Researcher: The target is an RxLR effector protein from Phytophthora: MTVWSRLKFSDNVDNALSSGKLGMFSKYIAKYYPNNVKSVLERFTVKYGEDAVAKALVTATNKGTMKDFASKLQTQQLEGCRKVIVLSKYVNLFNGKNPQDKTQLFSVMKNGFGGDGGLARMVTAARRVGDPEIELTAKQYQKGLFKQWFAGDIKPENVYAKFLNGKEGHMEKAIVAQYKAHYDKQMNPQVYTFNDPRRS

The starting minibinder is: MSEEFKRLLHALLSEVADKFAEIFSEIFESGFIDPEEMERLLEAVEILKNGDSSPEEKFKSFSFLMQQSDKLIEKLEQ

Predicted starting complex, target first:
């Protein structure tokens, strides 16, 4: 078949199954050979072997299902963080007339989340919920945590090893970048007049 | 901590726990969670739903579910 041979499907069956060439070939067969006893599947079976095609189809199905589960679980993580932040805000509004009650809640949350790193991850995740009021509240907890780190002379580059178990994923990089912004502001605060050299 | 905070924490985290359990059950039925891992996940869910659990115990269990969720997401996205 000239069209089949001209498309030059990858020798890797997984790449061929995910290729836009498969869509083009399927449309061609549907248009010009609607009653063809040879199907797109038969062509793939001849090229790659029945066992390889079957394994690749199962793998592709499993990958789609696994990505759906990961998305559901990530959404639930964000909603859980959101609820914890909302609750802490209401507690501060209704019971937080005593500064020691606020300090106790912060310590209990930090201890429960497994220390500074765990709390940092939780509040950073809550900032991504897309709710401006939740983001503002999460920023306040984060700022409190960053103030403690700054007072303890923790440099931004040392946060990975000290609090994040040496992990440098997207979440950890976001935490360190946000702390670096805080750190740099504390080292070079805004002056009364911008760029006034008499203040430095 | 105030008793009002404890009641609100319990109500909210019970709802969170139910949703986690639902999602974990779907993943477990699809074969991506070991039975021993599922038992530990459900134990943490039960701590969140237990009215007698302290706020610290609830946050610890919630953090455990978050950490295990991160591990599962990493495995699911391979």
């Amino acid at each position: 078949m000239t069209v089949w041979s001209r498309l030059k499907f990858s020798d890797n069956v997984d790449n061929a199954l995910s290729s836009g060439k498969l869509g083009m070939f399927s449309k061609y067969i549907a248009k010009y050979y609607p009653n063809n006893v040879k199907s797109v599947l038969e062509r793939f079976t001849v090229k790659y072997g029945e066992d390889a095609v079957a394994k690749a189809l199962v793998t592709a199905t499993n990958k789609g299902t696994m990505k759906d589960f990961a998305s559901k679980l990530q959404t639930q993580q964000l909603e859980g963080c959101r609820k914890v932040i909302v609750l802490s805000k209401y507690v501060n509004l209704f019971n937080g007339k005593n500064p020691q009650d606020k300090t106790q809640l912060f310590s209990v949350m930090k201890n429960g989340f497994g220390g500074d790193g765990g709390l940092a991850r939780m509040v950073t995740a809550a900032r991504r919920v897309g709710d401006p009021e939740i983001e503002l509240t999460a920023k306040q907890y984060q700022k409190g945590l960053f103030k403690q780190w700054f007072a303890g002379d923790i440099k931004p580059e040392n946060v990975y090893a000290k609090f994040l178990n040496g992990k440098e994923g997207h979440m950890e990089k976001a935490i360190v970048a946000q702390y670096k912004a805080h750190y740099d502001k504390q080292m070079n605060p805004q002056v009364y007049t911008f760029n006034d050299p008499r203040r430095s | 901590m105030s008793e009002e905070f404890k009641r609100l924490l319990h109500a909210l985290l019970s709802e969170v726990a139910d949703k986690f359990a639902e999602i974990f059950s779907e993943i477990f039925e699809s074969g991506f969670i070991d039975p021993e891992e599922m038992e530990r996940l459900l134990e943490a869910v039960e701590i969140l739903k237990n009215g007698d659990s302290s706020p610290e115990e609830k946050f610890k269990s919630f953090s455990f579910l978050m950490q295990q969720s991160d591990k599962l997401i990493e495995k699911l996205e391979q």

Modeller: All structures and outcomes here are computational predictions rather than measurements.

Researcher: What does the first step, F59→H in the binder's third helix, do?

Modeller: It is predicted to be very damaging, so the parent stays. F59 lies against the target's V84, V108, M109, G112 and F113, whereas the histidine variant cannot be placed confidently. A smaller, more polar ring probably suits this hydrophobic patch poorly.

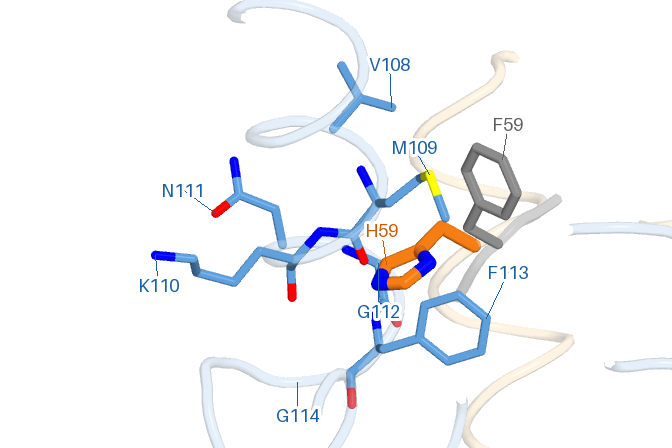
F59→H laid onto the parent's pose near target V108, M109, G112 and F113, with the old side chain gray, the new one orange and the target's residues blue. Dashes in these pictures mark polar contacts in a single prediction; some don't hold up in repeat predictions, and the text doesn't count them.

Researcher: What about M1→L + L76→F, at opposite ends of the binder?

Modeller: The modelled interface improves, and this becomes the parent. M1 rested on target L105 and V108; leucine keeps L105 and gains a backbone hydrogen bond to Q104. F76 meets the same target residues as the old leucine, M66, F69 and A70, perhaps covering them more fully. Neither change can be credited alone.

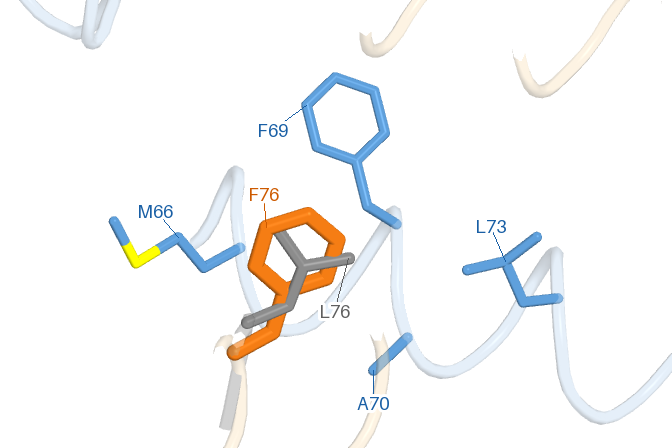
L76→F beside target M66, F69, A70 and L73, with the old binder laid onto the new pose.

Researcher: And S2→A + E15→M, in the opening loop and first helix?

Modeller: The pair is predicted to be harmless but no gain, so it is dropped. S2 loses its hydrogen bond to target N95, and methionine only grazes target K83, where E15 made a salt bridge. Neither polar link appears essential.

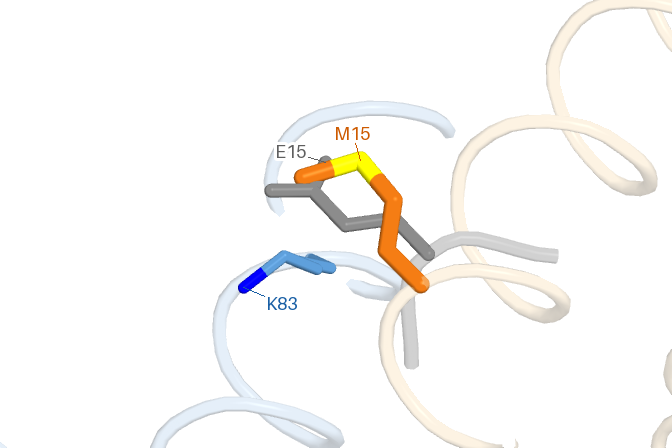
E15→M beside target K83.

Researcher: How does P55→S + D70→L fare in the third helix?

Modeller: It is predicted to impair binding severely and is discarded. Serine loses proline's faint contact with target V108. Leucine cannot make D70's hydrogen bond to target Q77, and binder M66 and S69 lose contact with target C81 and L73. The missing bond is a plausible cause, but replacing a rigid proline may matter too.

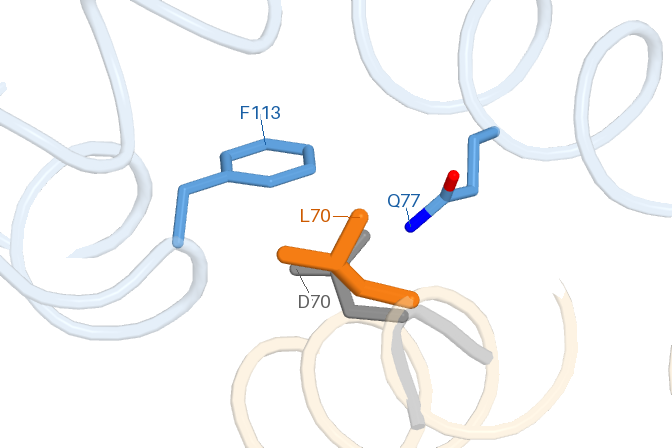
D70→L near target Q77 and F113, with the old binder laid onto the new pose.

Researcher: What happens with L8→E + S30→A in the first helix?

Modeller: The result is level by the score, and the parent stays. L8 sat against target L87, while glutamate reaches target F94 instead. Alanine touches target F69 as serine did, suggesting that this contact needs no hydroxyl.

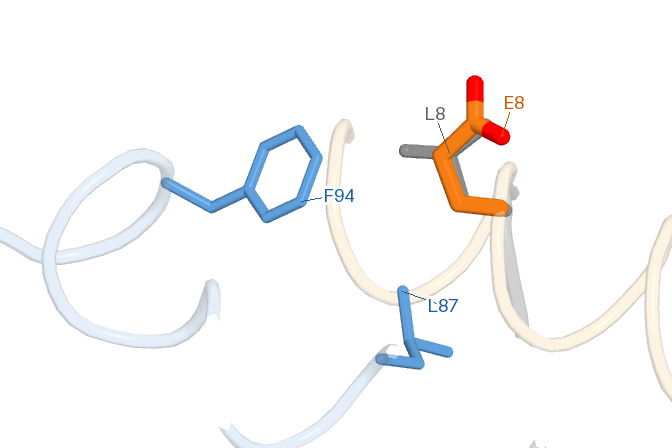
L8→E near target L87 and F94.

Researcher: What about L1→F + E4→V, near the N-terminus?

Modeller: This is predicted to be tolerated, without benefit, so neither is kept. Phenylalanine spreads over target Q104, L105 and V108 but lacks the backbone hydrogen bond to Q104. Valine loses E4's light contact with target F94. Gains and losses may cancel.

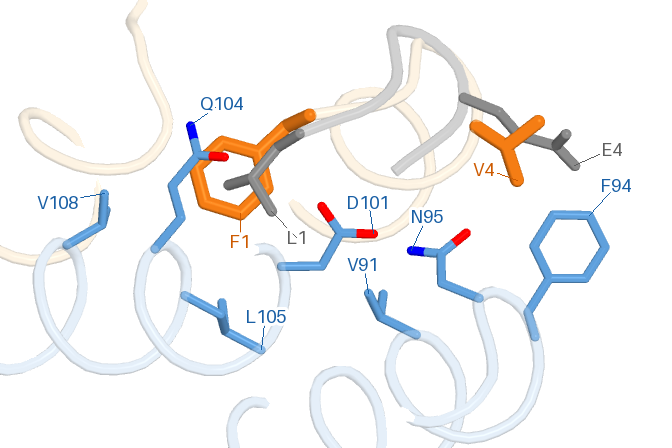
L1→F + E4→V near target F94, Q104, L105 and V108.

Researcher: And E77→L, at the end of the third helix?

Modeller: Predicted binding hardly moves, and the parent stands. A hydrogen bond to target Q74 gives way to contacts with target K67 and A70, apparently an even exchange of polar for nonpolar interactions.

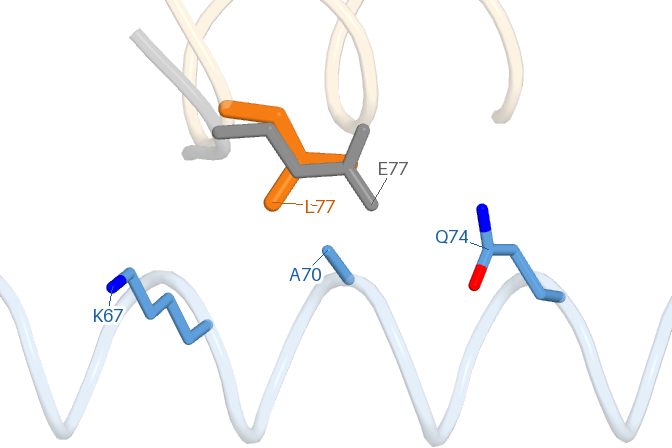
E77→L beside target K67, A70 and Q74.

Researcher: What does I27→E + E77→F do?

Modeller: The modelled interface deteriorates, so both are set aside. In the first helix, I27 touched target F69 and L73, but glutamate keeps only F69. F77 merely brushes target A70 and cannot hydrogen-bond to Q74, and neighbouring contacts rearrange. Since leucine gave up that bond harmlessly, I suspect the charge placed on a hydrophobic surface, though the bulky ring could contribute.

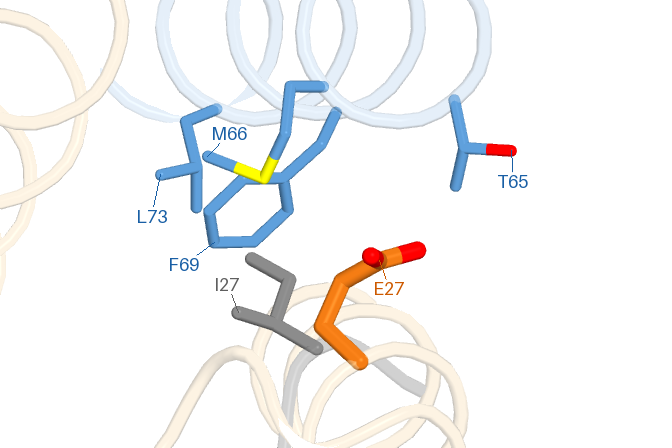
I27→E near target T65, M66, F69 and L73.

Researcher: How about L9→F + E29→S, both in the first helix?

Modeller: That variant is inferior by the score and is not kept. Position 9 contacts target L87 either way, and position 29 has no lasting contact before or after. Elsewhere, binder F20 parts from target Q77, and binder S69 from target L73. The larger ring might shift the helices, or serine might weaken one; the step cannot separate these.

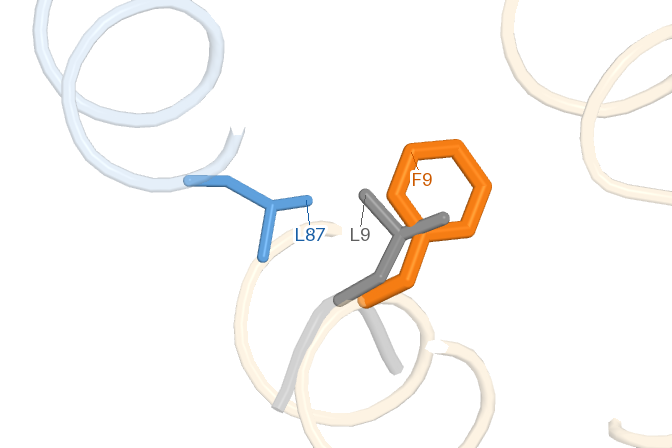
L9→F beside target L87.

Researcher: What comes of E4→F?

Modeller: It is predicted to be harmless, but the parent remains. Glutamate only skimmed target F94, and phenylalanine finds no stable partner. An aromatic neighbour evidently does not guarantee ring stacking.

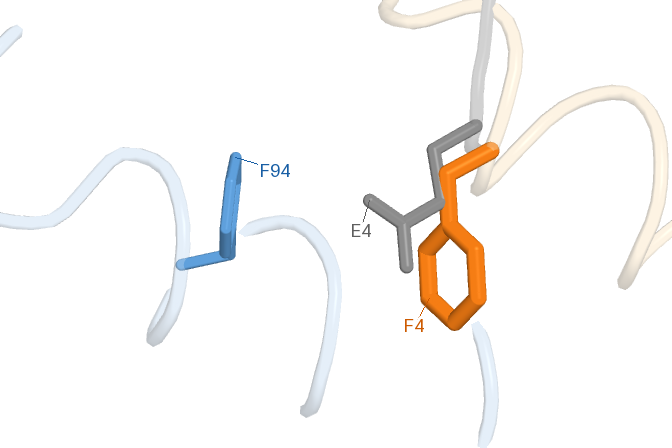
E4→F near target F94.

Researcher: And I73→A in the third helix?

Modeller: The modelled interface is about as good as before, and isoleucine stays. It touched target A70, L73 and Q74, whereas alanine reaches only A70, and binder E77 loses its hydrogen bond to Q74. Those lost contacts seem to carry little weight.

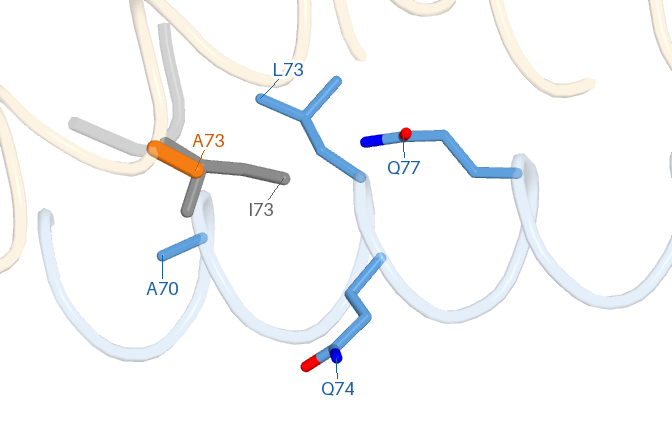
I73→A near target A70, L73, Q74 and Q77.

Researcher: What about L13→M in the first helix?

Modeller: It is predicted to be advantageous and joins the parent. Leucine just reached target V84, while methionine lightly touches both G80 and V84. Its longer, flexible chain may fit the space beside the glycine better, although such faint contacts are only a partial explanation.

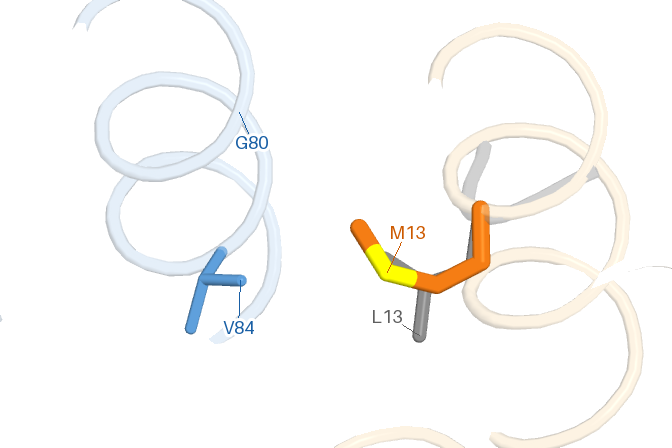
L13→M beside target G80 and V84.

Researcher: How does F62→N fare in the third helix?

Modeller: It is predicted to be harmful and is dropped. F62 covers target G80, C81, V84 and F113; asparagine only brushes the last two. Binder F20 also loses target L73 and Q77, although binder V16 gains a backbone hydrogen bond to target Q76. A small amide probably leaves this nonpolar surface underfilled.

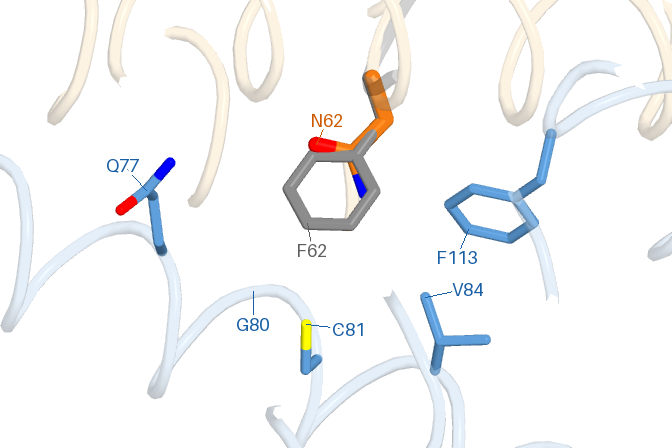
F62→N near target Q77, G80, C81, V84 and F113.

Researcher: And nearby K60→S?

Modeller: It is predicted to be tolerated, with no advantage, so lysine stays. Both residues rest against target G112 and hydrogen-bond to it backbone to backbone, which presumably makes the side chain unimportant.

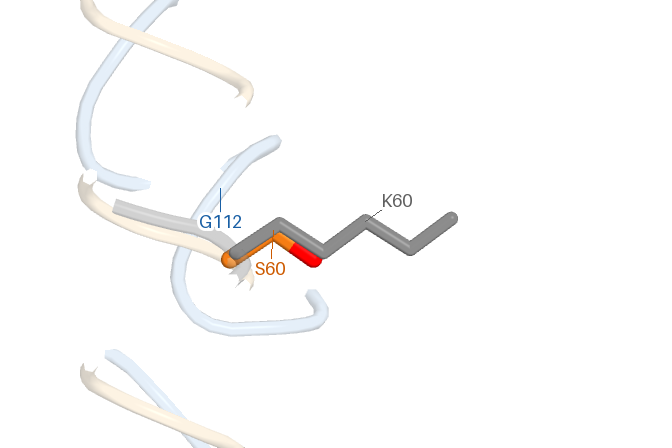
K60→S beside target G112.

Researcher: What does L8→E do alone?

Modeller: It is predicted to improve binding and enters the parent. Glutamate keeps only a faint version of leucine's contact with target L87, and binder F20 loses target L73, so the contacts do not explain the gain. Earlier, the same change was neutral, but alongside S30→A and without M13, so its value may depend on context.

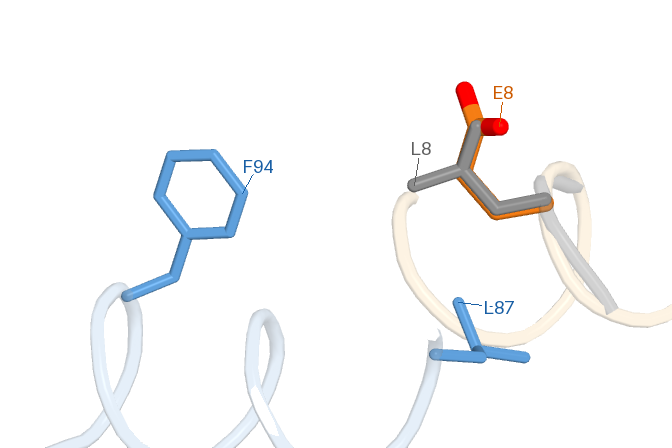
L8→E near target L87 and F94.

Researcher: And E4→V alone?

Modeller: The modelled interface deteriorates, and E4 stays. Its light touch on target F94 disappears, as does binder E77's contact with target A70. Losing F94 is an unconvincing cause, since that was harmless with E4→F and with L1→F + E4→V. Valine is a poorer helix former, which might matter in this parent, but the reason is uncertain.

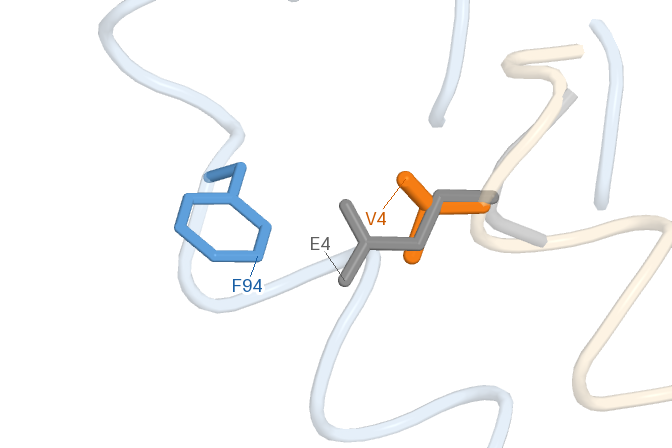
E4→V near target F94.

Researcher: Which design is best overall?

Modeller: The one carrying M1→L + L8→E + L13→M + L76→F. It is far superior to the start by the score, and its interface is predicted with confidence. Its sequence is: LSEEFKRELHALMSEVADKFAEIFSEIFESGFIDPEEMERLLEAVEILKNGDSSPEEKFKSFSFLMQQSDKLIEKFEQ

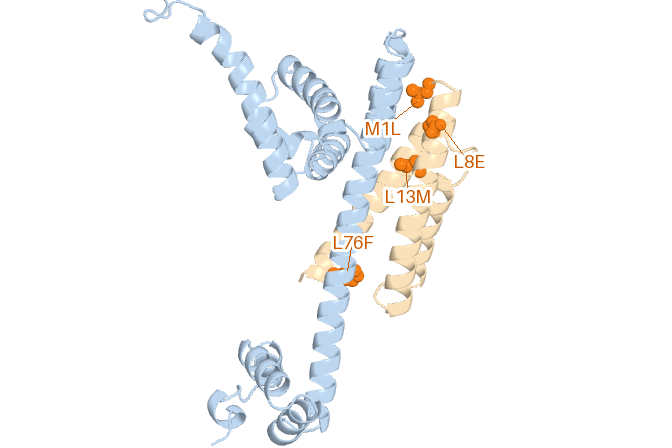
The whole final complex, with the target pale blue, the binder pale orange and side chains that differ from the start as orange spheres.

Researcher: What does this target want from a binder?

Modeller: The predictions favor large hydrophobic side chains against its helices. The clearest cases are binder F59 and F62, which share target V84 and F113. Binder F5, L9 and L12 cover target L87, while binder I23, I27, F32 and F76 cover the patch around target M66, F69 and L73, though none of these was changed alone. Methionine is preferred to leucine at binder position 13, and glutamate at 8 helps in that background.

Among polar contacts, binder D70's hydrogen bond to target Q77 looks worth preserving, on evidence from a paired change. Binder positions 2, 15, 30, 60 and 73 appear more forgiving, and 77 accepts leucine.

The predictions argue against smaller polar residues at binder positions 59 and 62, and against valine at 4 in the best design. More tentatively, they discourage a charge at 27, extra bulk at 9, and leucine at 70 together with serine at 55.